Engineer: The target is the DUF2442 domain-containing protein from Thiodictyon: MTGSVKGKAVHFDDRFLHVELEDGRIISTPMLWYTDLQSATMRELKNCVFICHGTGIEWPDLDYHLSIESMLAFHSERQAA

The starting antibody Fv, numbered sequentially along each chain, is: VH: QVQLVQSGAEVKKPGSSVKVSCKASGGTFSTYILSWVRQAPGQGLEWMGWISVSSGKTNYAQKFQGRVIITADESSNTAYMELNSLKSEDTAVYYCAKILSIGPTPPFSNQLSGFSIWGQGTMVTVSS VL: DIVLTQTPLSLPVSLGDQASISCRSSQSLLDSNGNTYLHWYLQKPGQSPKLLIYKVSNHYSGVPDRFSGSGSGTDFTLKISRVEAEDLGVYFCSQTFQYSSITFGAGTKLELK

Predicted structure:
């Protein structure tokens, strides 16, 4: 699979982060994957914008970035710094 | 929004110690990697070390190994940098700075990005 | 330690000029996963440094499109397509490839002619 994954909308619920793509797909991943988002207020969570021509999401209030493509790939936890 | 606010300026005598605080607000402090960087008057930036808040693990620049202690207190969202055996050459502005968090969680903790948020700086003057 | 060499050390410009700042690393900053750990900061007089570009070419939040980063391995460039007054100050490159031995370039002062 090649090419960029571009988002057009972000939604939240208690359990999932949902990203609606320009091609009509919806990627849903557990909110538990996103420790940086866990203590955020709903206002902070809703203040997100697409970056990198729609391939990333930024939460400016949280100083946190997410690649949409990374939501499709499982990553093993690596050694803490 | 994430902010880092540092303790005030200090004047110290040679041979003494200084402890600078860095209080974070916003975001999720437990996921932060916080670094200390200093800048002598008219000079460039010199990295001193960092701490991973979640693990408590530290890395210190070789130059400061044995003189610097970096800690974090999750209950107060505050990191500290203590520099011992002060010399006149330690006169500088000391900054705390946060590594940009890039997800998803759990992140690759040994793949550090840039310093996205900086404190306002703390001037430490060492003079007789 | 990885040495970062910036050129030029001083770059006089007129407003509206293009500007180009070079950073050369003493060793490759590319890891086995394809990530390159070179970052750019601007420090205005009397202020803390501010992140402009991370991992060679990625804009940090709020950074104008006139800034662009490029390069590979050991040679990196920051370009400003049309310098504005708010862009004046000292630019630093930095590497986090050696996460236990982070280093900065000496800086490039962007100043008016």

Analyst: Every structure and binding outcome here is a computational prediction, not a measurement.

Engineer: The first step is heavy T28→I in CDR-H1, where threonine rests against target D36 and hydrogen-bonds to S39. Would skipping it mean missing a better binder?

Analyst: Yes, predicted binding improves, so it joins the parent sequence. Isoleucine nestles against target S39, A40 and L62, and heavy G27 gains a backbone hydrogen bond with target D61, though heavy T31 loses its bond to D36. This partly nonpolar patch probably suits a larger hydrocarbon side chain.

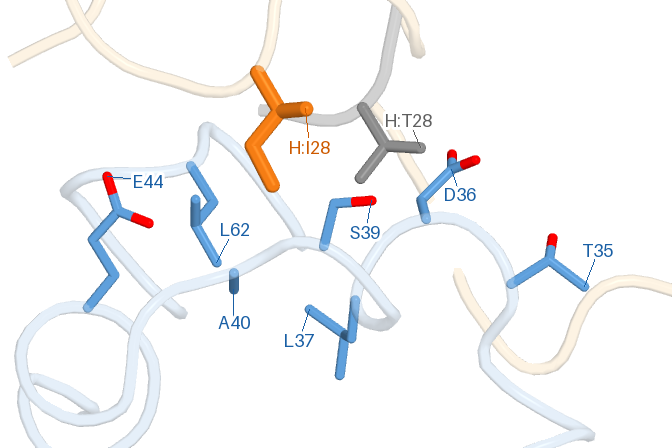
Heavy T28→I, old side chain gray and new orange, with target residues including D36, S39, A40 and L62 in blue. Throughout, dashed lines are the polar contacts of just the one model drawn; some don't hold up in repeat predictions, and the text doesn't count them.

Engineer: Heavy I102, in CDR-H3, only grazes target Y64 and H65. How does I102→V affect the favourability of binding?

Analyst: It is essentially unaffected in the prediction, so the parent stays. Valine grazes the same residues, suggesting that the missing methyl group contributes little.

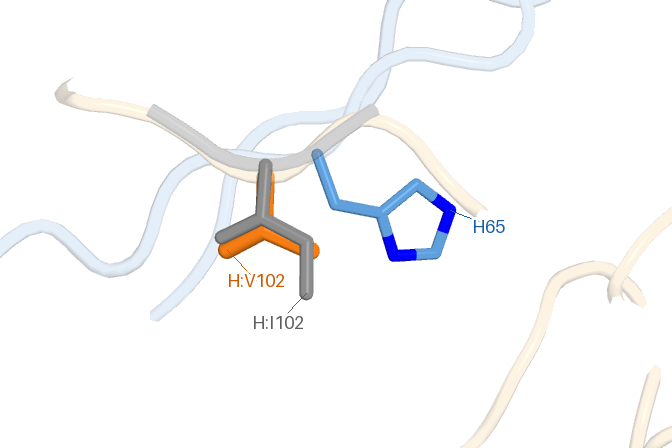
Heavy I102→V beside target H65.

Engineer: Next are heavy F108→T and light Y54→F. The CDR-H3 phenylalanine has no lasting target contact, while the framework tyrosine packs against target H65 and hydrogen-bonds to it. Does the binder become less sticky?

Analyst: Yes, much less in the prediction. Light F54 still meets H65 but lacks the hydroxyl for that bond, and heavy T108 brushes target Q79 and A81. The pose shifts, and heavy I28 leaves target A40 and L62. Either substitution could be responsible.

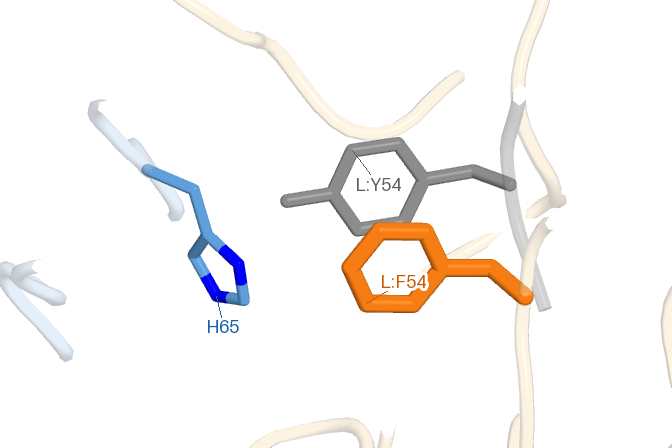
Light Y54→F beside target H65.

Engineer: Heavy G27, in CDR-H1, has that backbone bond with target D61. Should I expect G27→A to boost binding?

Analyst: No, expect a decline. Alanine touches target L62, but the D61 bond disappears and heavy I28 again loses A40 and L62. Glycine probably allows a close approach or backbone shape that even a methyl group disturbs.

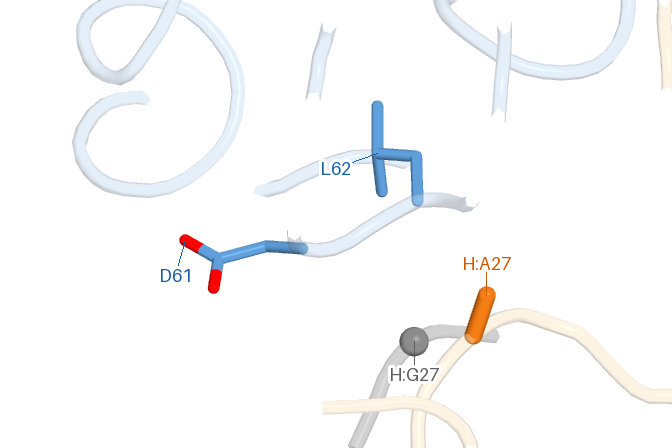
Heavy G27→A near target D61 and L62.

Engineer: Heavy P104, in CDR-H3, sits among target W33, Y34, L66, S70 and F74. Light S61, in CDR-L2, hydrogen-bonds to target E58 and H65. Would heavy P104→G with light S61→L be a step backward?

Analyst: Yes, predicted binding worsens sharply, and no reliable binding arrangement emerges. Glycine gives up a rigid ring suited to an aromatic pocket, and leucine lacks serine's hydroxyl. Either loss might explain it.

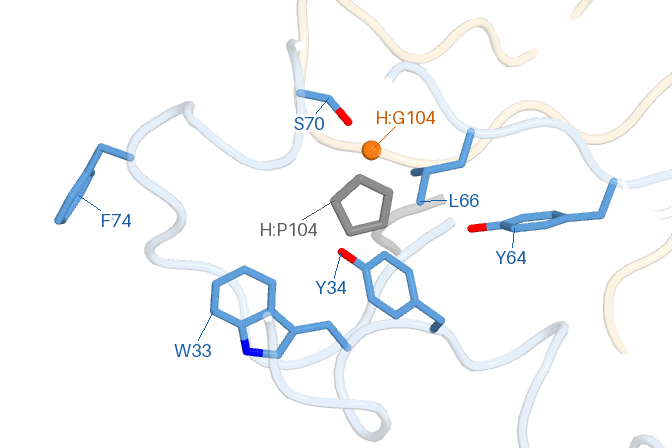
Heavy P104→G amid target W33, Y34, Y64, L66, S70 and F74.

Engineer: Heavy F115, in CDR-H3, makes no consistent target contact. If I drop F115→M from the panel, do I miss a better binder?

Analyst: Yes, it is predicted to bind better and is carried forward. Methionine makes no consistent contact either, so the interface offers no direct explanation.

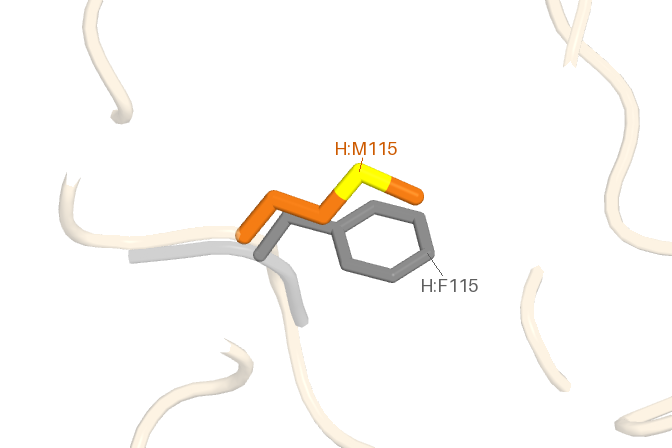
Heavy F115→M, with no target residue close enough to draw.

Engineer: Heavy T105, also in CDR-H3, pairs its backbone with target W33 and hydrogen-bonds to T35. What does T105→K do to the favourability of binding?

Analyst: The computed result is about the same, and the parent keeps threonine. Lysine trades those bonds for a salt bridge with target D36, and the gain and losses may cancel.

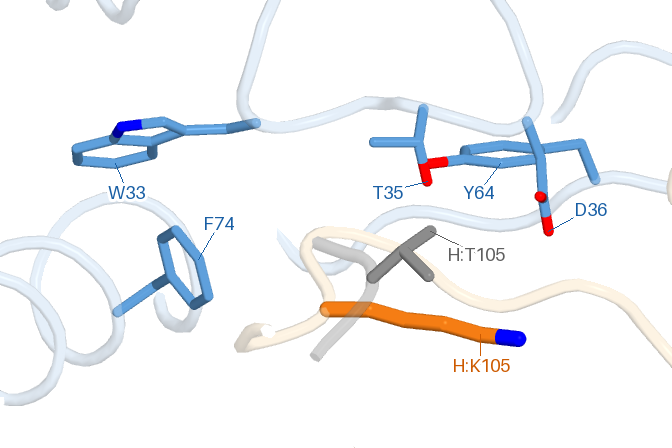
Heavy T105→K near target W33, T35 and D36.

Engineer: Light S100, in CDR-L3, doesn't steadily engage the target. Is the S100→D variant less sticky?

Analyst: No, it is modelled as about equally sticky and isn't adopted. Aspartate finds no target partner either, so its charge probably matters little here.

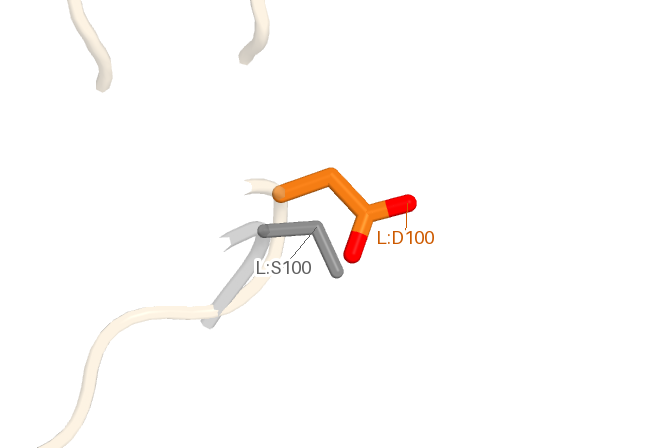
Light S100→D, with no target residue within drawing range.

Engineer: Heavy Q111, in CDR-H3, skims target Q79, and light N33, in CDR-L1, has no regular contact. Should heavy Q111→T with light N33→Y boost binding?

Analyst: No, a decline is predicted. Neither new residue holds a contact with the target. Losing so faint a touch on Q79 hardly explains the result, and the two effects can't be separated.

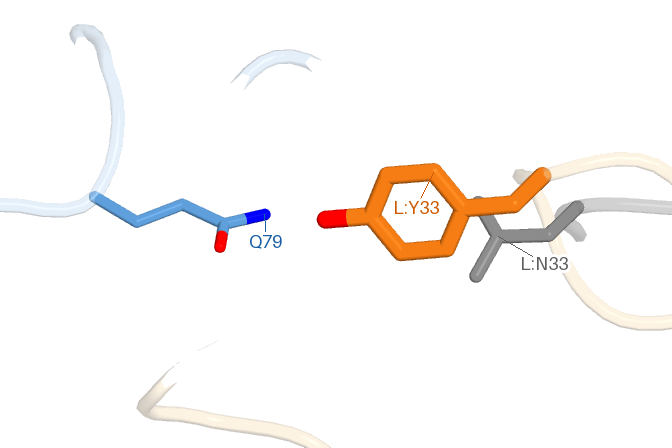
Light N33→Y with target Q79.

Engineer: Heavy S101, in CDR-H3, makes backbone bonds with target D63 and H65 and lies against Y64, while heavy I102 grazes Y64 and H65. Would S101→K with I102→E set the binder back?

Analyst: Yes, modelled binding worsens. Lysine forms a salt bridge with target D36 and keeps the Y64 and H65 contacts, but loses the backbone bond with D63. Glutamate remains peripheral. Disrupted pairing with the target strand is plausible, though this step can't isolate the cause.

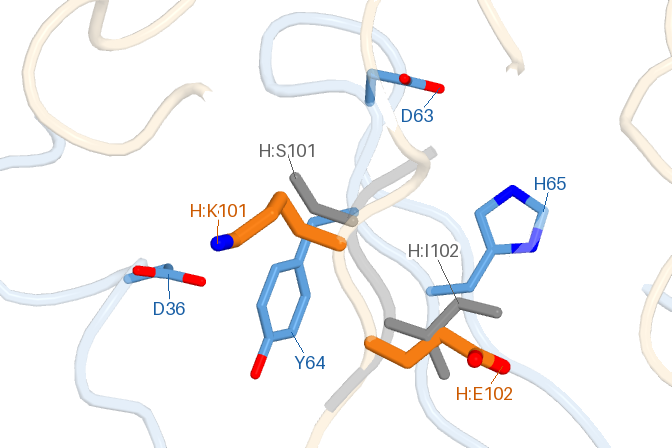
Heavy S101→K and I102→E near target D36, D63, Y64 and H65.

Engineer: Light H59, in CDR-L2, lightly touches target H65. Would leaving out H59→F cost me a better binder?

Analyst: No, predicted binding is about the same, so histidine stays. Phenylalanine only brushes target C52 and H65, probably too lightly for its hydrophobic ring to help.

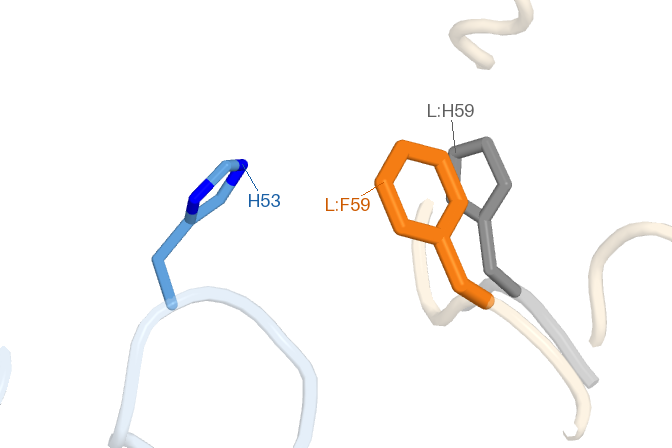
Light H59→F near target H53.

Engineer: Neither heavy S54, in CDR-H2, nor heavy S113, in CDR-H3, has a stable target contact. How favourable is binding with S54→R and S113→T?

Analyst: Far less favourable in the prediction. Arginine makes a salt bridge with target D36, while threonine gains no contact. That doesn't explain the drop or show which substitution causes it.

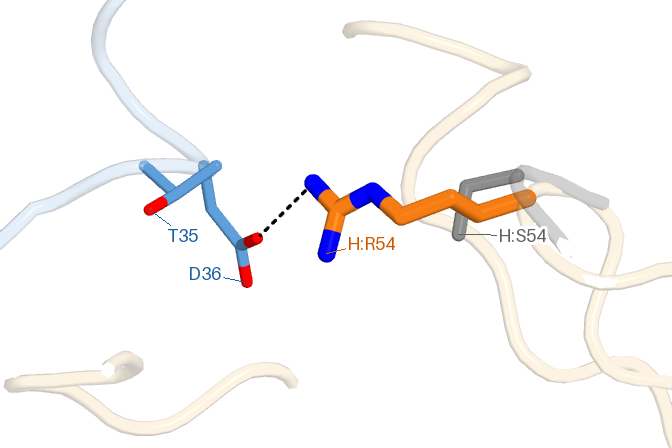
Heavy S54→R near target T35 and D36.

Engineer: Now heavy I102→V returns with heavy N110→I. I102 grazes target Y64 and H65, and N110, also in CDR-H3, has no persistent contact. Does stickiness fall?

Analyst: No, the binder is predicted to become stickier, and both enter the parent sequence. Valine still grazes the same residues and I110 makes no steady contact, but heavy T105 gains a hydrogen bond to the backbone of target W33. The loop may settle differently. I102→V alone was neutral on an earlier parent, which hints at N110→I or the combination without settling it.

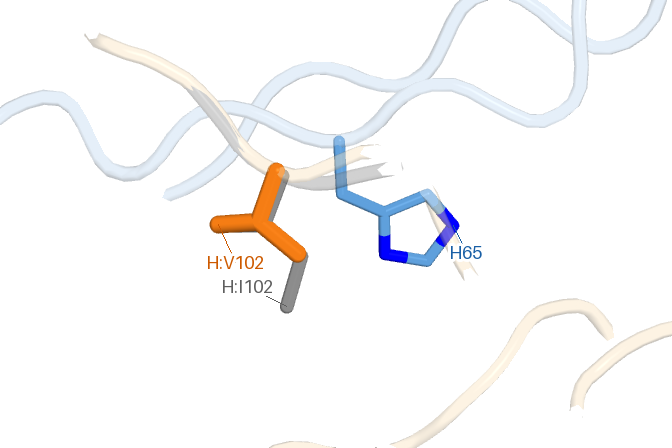
Heavy I102→V next to target H65.

Engineer: Heavy G27 bonds to the backbone of target D61, and heavy T105 bonds to target W33 and T35 and packs against T35. Should I expect a boost from G27→I with T105→S?

Analyst: No, expect a steep decline. Isoleucine loses D61 and meets target E44 instead, and serine retains only the backbone pairing with W33. The loss of D61 echoes G27→A, but either substitution may contribute.

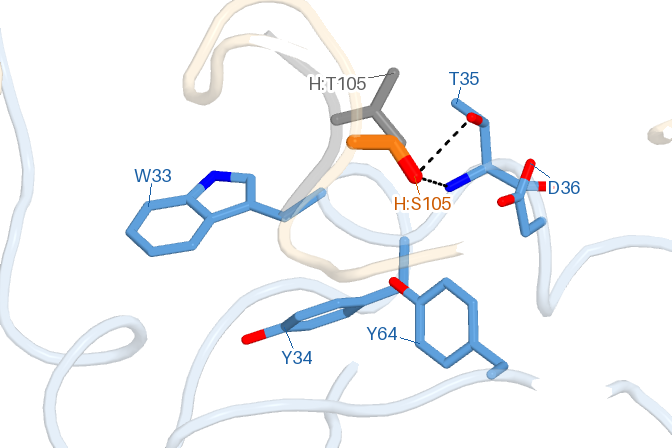
Heavy T105→S near target W33, Y34, T35 and D36.

Engineer: Light Y54 lies against target H65 and hydrogen-bonds to it. Would Y54→K be a step backward?

Analyst: Yes, predicted binding worsens, although lysine keeps both kinds of contact. A flexible, charged chain probably fits histidine less well than an aromatic ring does. Together with the earlier pair containing Y54→F, this suggests that both ring and hydroxyl may matter.

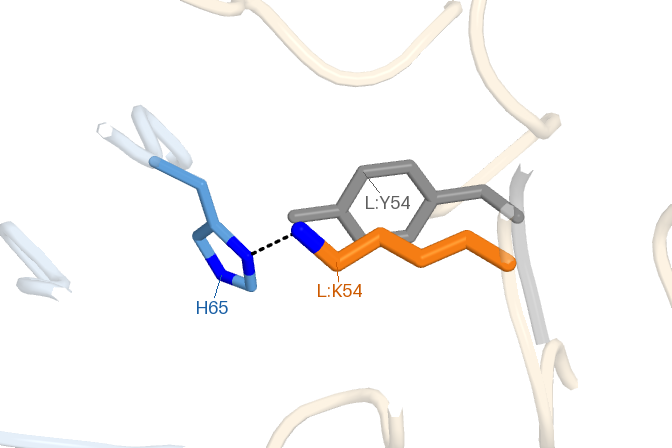
Light Y54→K against target H65.

Engineer: Heavy S101 pairs with the backbone of target D63 and H65 and touches Y64. If I pass over S101→K on its own, do I miss a better binder?

Analyst: No, computed binding declines. Lysine again reaches target D36 and loses the D63 backbone bond, so the decline doesn't require I102→E. The salt bridge apparently can't make up for poorer strand pairing.

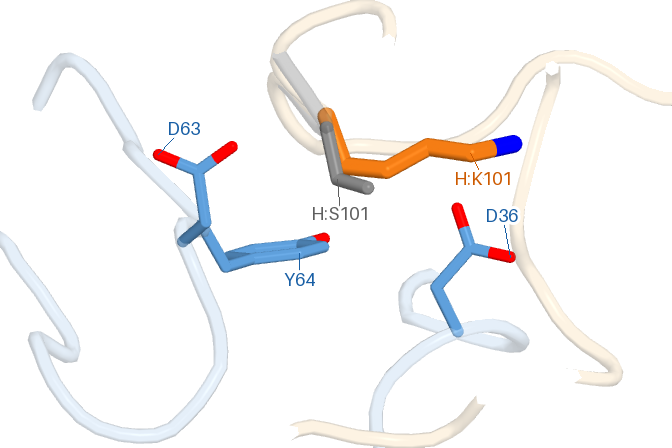
Heavy S101→K near target D36, D63 and Y64.

Engineer: Which design comes out best?

Analyst: The one with heavy T28→I, I102→V, N110→I and F115→M. It has a confidently modelled interface and is predicted to bind far better than the start: VH: QVQLVQSGAEVKKPGSSVKVSCKASGGIFSTYILSWVRQAPGQGLEWMGWISVSSGKTNYAQKFQGRVIITADESSNTAYMELNSLKSEDTAVYYCAKILSVGPTPPFSIQLSGMSIWGQGTMVTVSS VL: DIVLTQTPLSLPVSLGDQASISCRSSQSLLDSNGNTYLHWYLQKPGQSPKLLIYKVSNHYSGVPDRFSGSGSGTDFTLKISRVEAEDLGVYFCSQTFQYSSITFGAGTKLELK

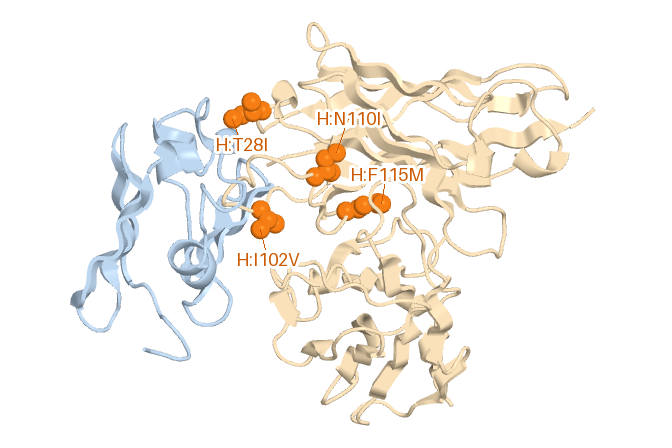
The final complex, target pale blue and binder pale orange, with side chains that differ from the start as orange spheres.

Engineer: So what does this target want from a binder?

Analyst: The predictions favor a CDR-H3 that pairs with the target strand from D63 to H65, through small heavy S101 and G103. Heavy P104 fills the hydrophobic pocket around target W33, Y34, L66 and F74, and heavy T105 bonds to W33 and T35. Target D63 takes a salt bridge from heavy K98 and hydrogen bonds from heavy S116 and light Y60, though those positions weren't varied. Target H65 is met by the ring and hydroxyl of light Y54 and by light S61, which also bonds to E58.

In CDR-H1, the predictions favor glycine at heavy 27 beside hydrophobic isoleucine at 28, facing target A40 and L62. Heavy M115 and the V102 and I110 pair also help, probably indirectly.

They argue against enlarging heavy G27, putting lysine at heavy 101 or light 54, and removing heavy P104 and light S61 together. They also give no reason to chase target D36 with positive charges, since no variant forming that salt bridge improves predicted binding.